# Mutating a minibinder against an Hpt domain-containing protein

The target is an Hpt domain-containing protein from Litoreibacter albidus.

Target sequence: MTQTSAVQIGLERIKLRFLSQLDDKLDLLELQLDQLLIPQKRANAMRAIQAEAHKISGTAPVIGLPELGSVAATVDTAIAGLSASAMTESVTRRLQAQVELLLETGALAVQGMSPDQ

Starting binder sequence: SPVLIVIVPFLNQQGEVQYPAGVVTLENGKEVFRRHRAKSIEELLDLLRKYTDDEEKIKEIEEAAKKGKNVNILIDEDGVDVDVEPGNLDVENQ

Predicted complex (target, then binder):
Amino acid sequence: MTQTSAVQIGLERIKLRFLSQLDDKLDLLELQLDQLLIPQKRANAMRAIQAEAHKISGTAPVIGLPELGSVAATVDTAIAGLSASAMTESVTRRLQAQVELLLETGALAVQGMSPDQ
Amino acid sequence: SPVLIVIVPFLNQQGEVQYPAGVVTLENGKEVFRRHRAKSIEELLDLLRKYTDDEEKIKEIEEAAKKGKNVNILIDEDGVDVDVEPGNLDVENQ
């Protein structure tokens, strides 16, 4: 009982630290999402979004947030297959929608409204 | 007015597949994003039927989503365009 409680407390602290850092990552993602609309900034925005999505996708499943992990992995994978010069309006809008899904899923996780709770 | 739908199947902690989706519509000249989470394939189909009657395309989307693939859908005056990408679920041997 005591050992189980200590492990549960430690895991909860790791999750809370991740969620605090996630709030900052979501702010960055939102800024970079706006930059996708600017051709001169698009390549850097794609890489910045991918970097944050990759980090989220690696950690979220481990701390019991598989939906967040999956939507982040989708963004990471989508960008891995693209170059900025291949970004048509259609492709850009699809990526924007995928990042918006990540943003909303992350916001719910920060609020404690994840379906995995 | 075009509608864009992105679907990202995932496996929850109970071993059930769910279908988070983002829907982009145009409302009063502005793009509006709404998150939906279909907790079953039936709920996903109900969501799709709000935006299209194209049952052949709905079946194509259903089959891809059941395989755990990500699905991107553009619905406009020309019809339904379905784009299928690898997902996070590996329900299909590669």
């Amino acid at each position: 009982m005591t050992q189980t409680s200590a492990v549960q407390i430690g895991l909860e602290r790791i999750k809370l630290r991740f969620l605090s850092q996630l709030d900052d990552k979501l702010d960055l993602l939102e800024l970079q999402l706006d930059q996708l609309l600017i051709p001169q900034k698009r390549a850097n925005a794609m890489r910045a979004i991918q970097a944050e999505a990759h980090k989220i996708s690696g950690t979220a499943p481990v701390i019991g947030l598989p939906e967040l992990g999956s939507v982040a992995a989708t963004v990471d994978t989508a960008i891995a297959g693209l170059s900025a010069s291949a970004m048509t309006e259609s492709v850009t809008r699809r990526l924007q929608a995928q990042v918006e899904l990540l943003l909303e899923t992350g916001a719910l996780a920060v609020q404690g409204m994840s379906p995995d709770q | 007015s075009p509608v864009l739908i992105v679907i990202v199947p995932f496996l929850n902690q109970q071993g059930e597949v769910q279908y988070p989706a983002g829907v982009v519509t145009l409302e009063n000249g502005k793009e509006v994003f709404r998150r939906h989470r279909a907790k079953s394939i039936e709920e996903l189909l109900d969501l799709l039927r709000k935006y299209t009657d194209d049952e052949e395309k709905i079946k194509e989307i259903e089959e891809a989503a059941k395989k755990g693939k990500n699905v991107n859908i553009l619905i406009d005056e020309d019809g339904v365009d379905v784009d299928v990408e690898p997902g996070n679920l590996d329900v299909e041997n590669q």

All structures and outcomes described here are a model's predictions and have not been verified by experiment.

Design 1. The mutation F33I replaces a phenylalanine on binder strand 3 that lies against the target's helical residues A97, E100, L101 and E104. Predicted binding is much weaker, and the starting design remains the baseline. The model finds no reliable placement for the mutant. A short, branched isoleucine probably cannot cover the stretch of helix spanned by the flat ring.

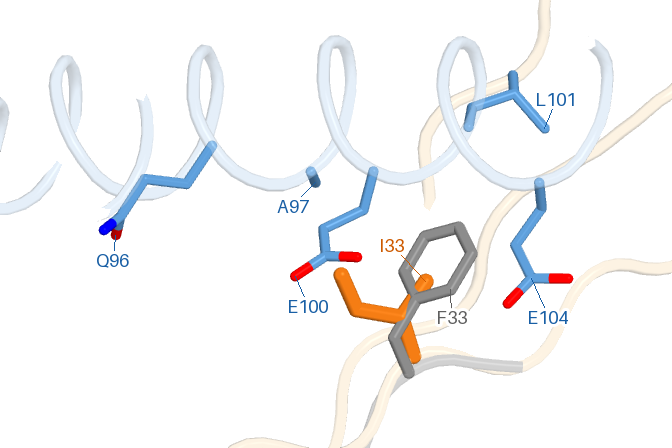
F33I overlaid on the earlier pose, with the old side chain gray, the new one orange and target residues, including A97, E100, L101 and E104, blue. Each close-up shows one of several predicted models, with close polar atoms joined by dashes; only those that persist from model to model count as bonds in the text.

Design 2. V6Y puts a tyrosine on binder strand 1, where valine rests against target A97 and Q98. The mutation is predicted to be severely damaging and is discarded. No dependable binding mode emerges, perhaps because the ring needs more room than the gap between strand and helix allows.

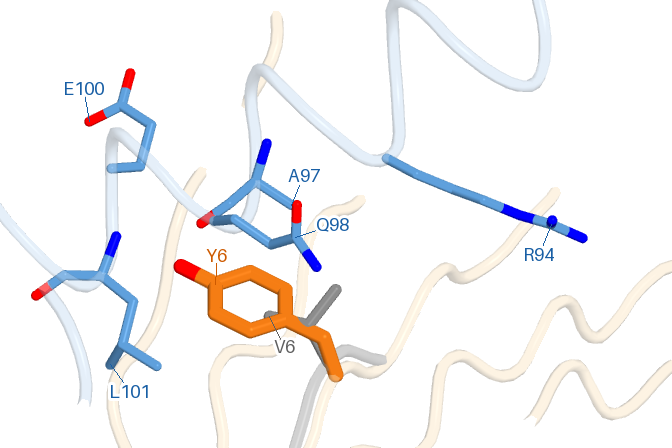
V6Y overlaid on the earlier pose, near target R94, A97, Q98 and L101.

Design 3. On binder strand 2, P20A replaces a proline that contacts target E67. The modelled interface improves, and this design becomes the baseline. Alanine still touches E67, while binder V8 loses contact with target L101. These contacts do not explain the gain; one possibility is that a strand sits more comfortably without proline's backbone constraint.

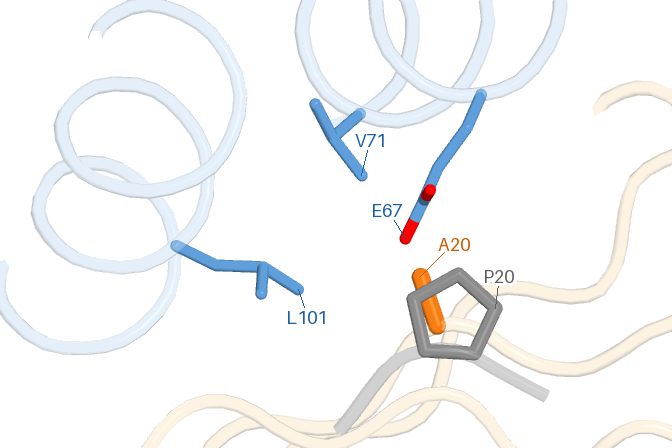
P20A with target E67, V71 and L101.

Design 4. N12S and A21V alter two peripheral binder residues: N12, on strand 1, grazes target P66 and D116, and A21, on strand 2, grazes target L101. The pair is superior by the score, and both mutations join the baseline. Serine brushes P66, and valine remains only marginally in touch with L101. The contacts offer no clear cause, and neither mutation can be credited alone.

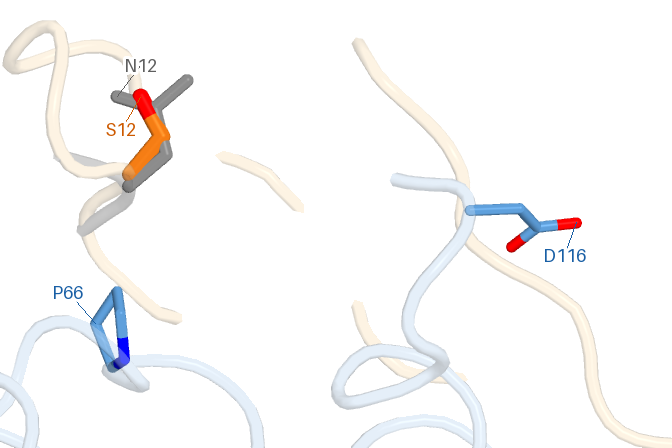
N12S with target P66 and D116.

Design 5. L4I exchanges the leucine on binder strand 1, which lies against target R93 and A97, for its isomer. The modelled interface deteriorates sharply, so the baseline keeps leucine. The mutant cannot be positioned with confidence. Isoleucine branches closer to the backbone, and that shape may fit poorly beside the target helix.

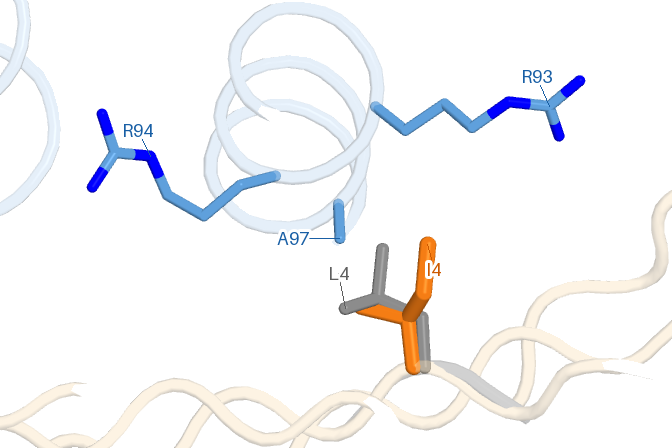
L4I with target R93, R94 and A97.

Design 6. V6F introduces phenylalanine in place of the binder valine that meets target A97 and Q98. This design is far inferior by the score and is dropped. The ring contacts target R94 and A97, and binder loop residue N88 settles against target S70, but binder L4 loses both R93 and A97 of the target. As with tyrosine, bulk is the likely problem, here apparently lifting a neighbor off the helix.

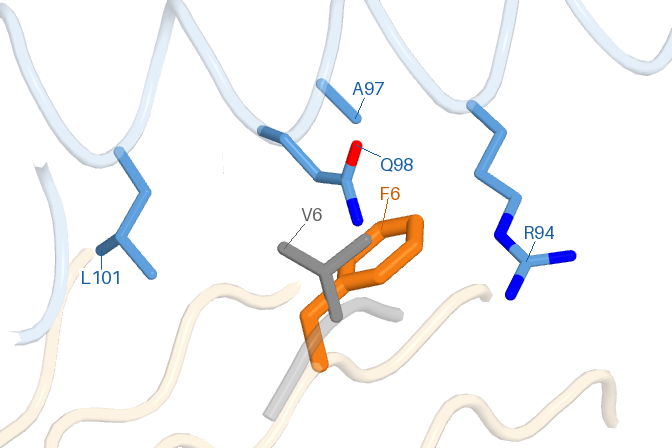
V6F with target R94, A97, Q98 and L101.

Design 7. P9A removes a proline on binder strand 1 that just reaches target S70, while F33W enlarges the ring lying on target E100, L101 and E104. Together they make predicted binding much weaker, and neither is kept. The model yields no trustworthy arrangement of the complex. Tryptophan may be too large, or losing proline may reshape the strand; the effects cannot be separated.

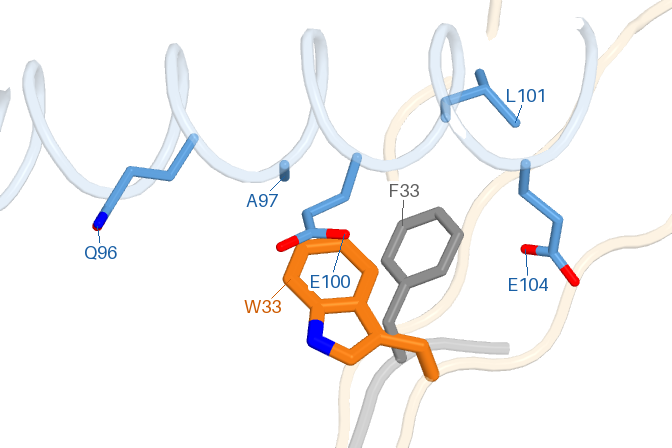
F33W with target A97, E100, L101 and E104.

Design 8. L4Q substitutes polar glutamine for the binder leucine beside target R93 and A97. The mutation is predicted to be highly advantageous and enters the baseline. Glutamine gives up A97 but stays against R93 and forms a hydrogen bond to its backbone. A side chain that is slender near its base and ends in an amide probably supplies both surface contact and a directional anchor.

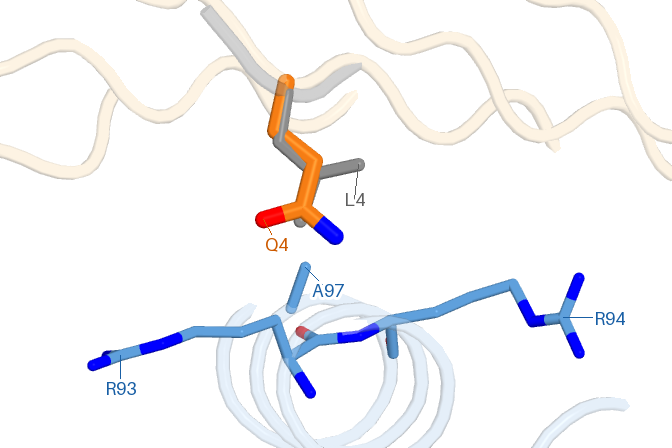
L4Q with target R93, R94 and A97.

Design 9. L11Q is combined with F33I. Binder L11, on strand 1, skims target P66, while F33 covers target E100, L101 and E104. The modelled interface deteriorates greatly, leaving the baseline unchanged. Again the binder has no reliable placement. F33I was damaging alone in design 1 and could account for the result, so little can be inferred about L11Q.

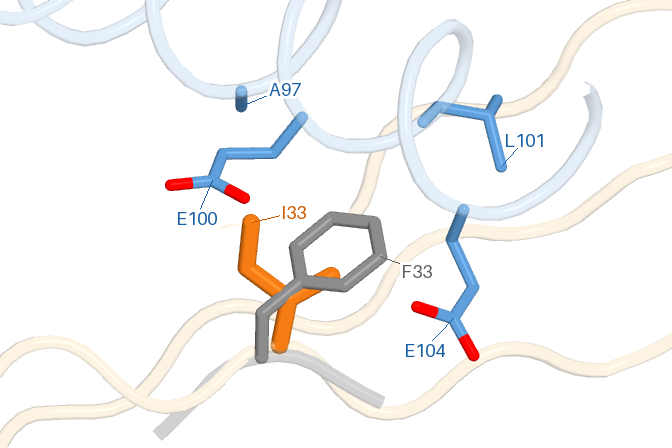
F33I overlaid on the earlier pose, beside target A97, E100, L101 and E104.

Design 10. S12T and D83E each add one carbon to a binder side chain. S12 lightly touches target P66 and D116, and D83, on strand 5, forms a salt bridge with target R94. The pair is predicted to be tolerated, with no clear gain, and is not carried forward. Threonine grazes P66 and glutamate preserves the salt bridge, although binder Q4 loses its hydrogen bond to target R93. Charge may matter more than length at position 83.

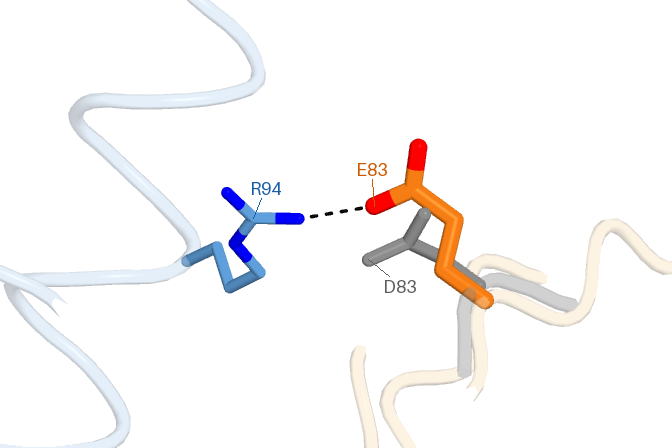
D83E with target R94.

Design 11. R35E reverses a charge on binder strand 3, where arginine pairs with target E67 and lies along target L101, E104 and L108. Predicted binding is weaker, and arginine stays. The binder adopts a different pose, with its new glutamate hydrogen-bonded to target T4. Loss of the salt bridge, together with repulsion from E67 and E104, probably disfavors the original arrangement.

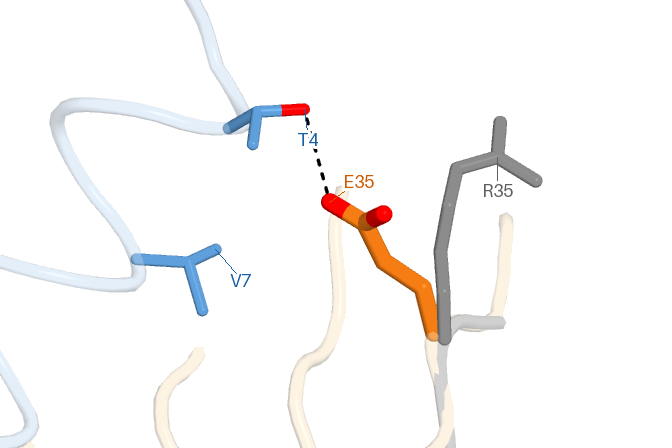
R35E with target T4 and V7, the old binder overlaid on the new pose.

Design 12. L11E places a negative charge where the binder's leucine only brushes target P66. The design is about level with the baseline by the score and is not adopted. Glutamate makes the same glancing contact, suggesting that the interface depends little on a hydrophobic residue here.

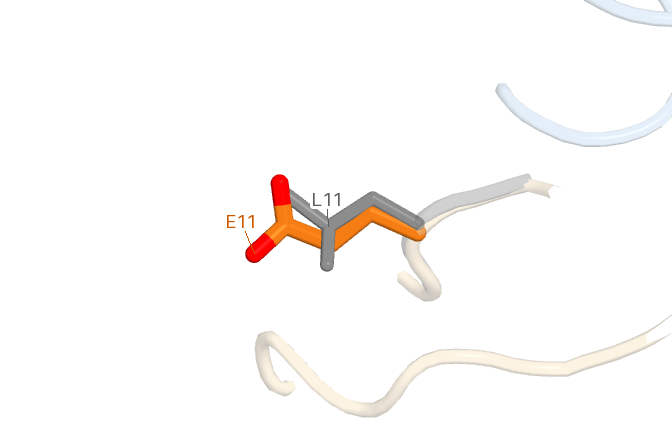
L11E, with no target residue near enough to be drawn.

Design 13. Q4L and S12D replace the binder glutamine that hydrogen-bonds to the backbone of target R93 and the serine that grazes target P66 and D116. The combination is predicted to be very damaging and is rejected. Leucine contacts target R93, R94 and A97 without the hydrogen bond, while aspartate skims P66. Design 8 points to the loss of glutamine as the likely cause, though S12D may contribute.

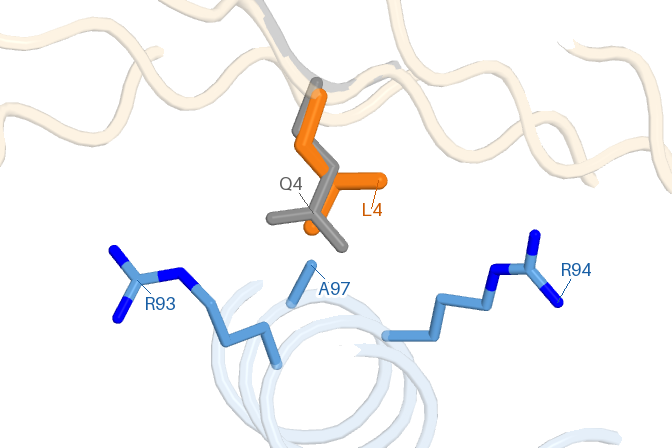
Q4L with target R93, R94 and A97.

Design 14. L11I moves the branch point of the binder side chain at the fringe of target P66. Predicted binding is essentially unchanged, and the baseline retains leucine. Isoleucine touches P66 just as lightly. The same exchange was costly at position 4, but here there seems to be little close fit to disturb.

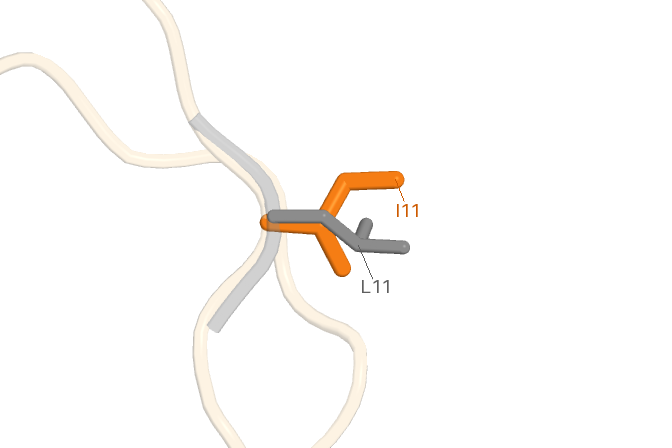
L11I, with no target residue within drawing range.

Design 15. V6W installs tryptophan where the binder's valine rests on target A97. By the score the result is far inferior, and valine is retained. Tryptophan meets target R94 and Q98 instead, and binder Q4 loses its hydrogen bond to target R93. With tyrosine and phenylalanine, this suggests a site too tight for an aromatic ring.

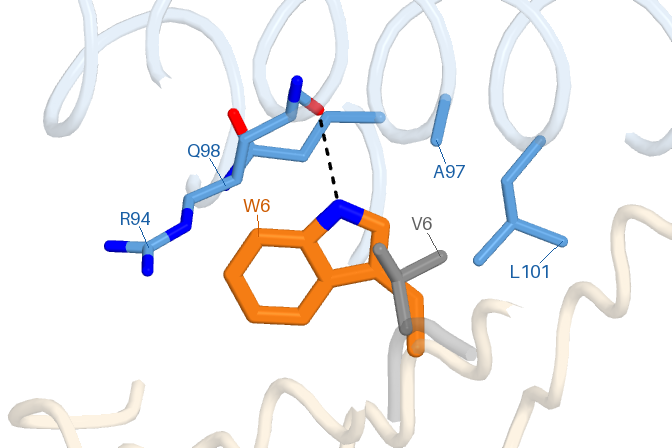
V6W with target R94, A97, Q98 and L101.

Design 16. F33N puts a small amide in place of the binder ring spanning target E100, L101 and E104. The modelled interface deteriorates severely, and the baseline stands. Asparagine reaches only E100, probably lacking the size and nonpolar surface to cover L101 and the carbon stem of E104.

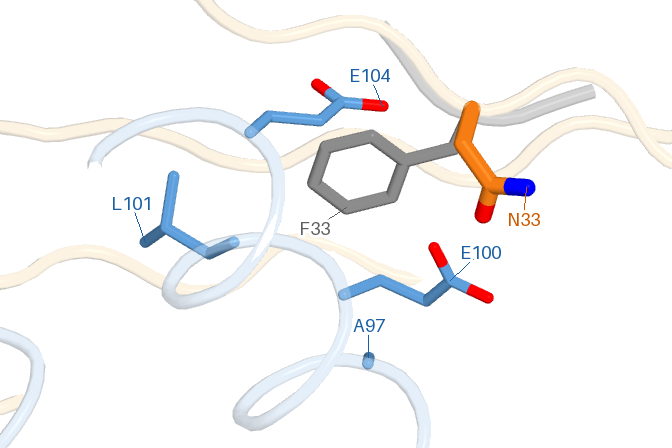
F33N with target A97, E100, L101 and E104.

The best design overall is design 8, which carries P20A, N12S, A21V and L4Q. Its interface is modelled with confidence, and its predicted binding is much stronger than that of the starting design.

Final binder sequence: SPVQIVIVPFLSQQGEVQYAVGVVTLENGKEVFRRHRAKSIEELLDLLRKYTDDEEKIKEIEEAAKKGKNVNILIDEDGVDVDVEPGNLDVENQ

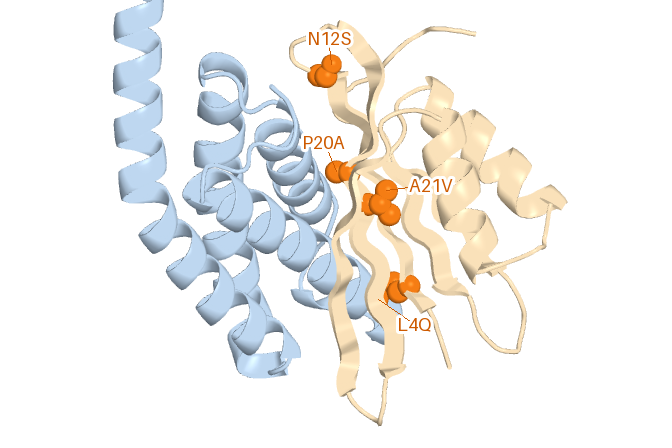
The final complex, with the target pale blue, the binder pale orange and the side chains that differ from the start as orange spheres.

Against this target, the predictions favor strands that present closely fitted side chains to its helices. At binder position 4 they prefer glutamine, which reaches the backbone of target R93. They also favor a compact valine at 6 against target A97, phenylalanine at 33 across target E100, L101 and E104, and a positive arginine at 35 paired with target E67. Alanine is preferred to proline at binder position 20, and S12 and V21 are supported only as a pair. Position 11 accepts leucine, isoleucine or glutamate.

Around these positions, the final model pairs binder E31 with target R93, and binder D83 and E85 with target R94. Binder V8 covers target S70, V71 and T74, and binder F10 lies on target P66 and E67, although none of these binder residues was mutated alone. The predictions argue against aromatic rings at binder position 6, leucine or isoleucine at 4, isoleucine or asparagine (and possibly tryptophan) at 33, and a negative charge at 35.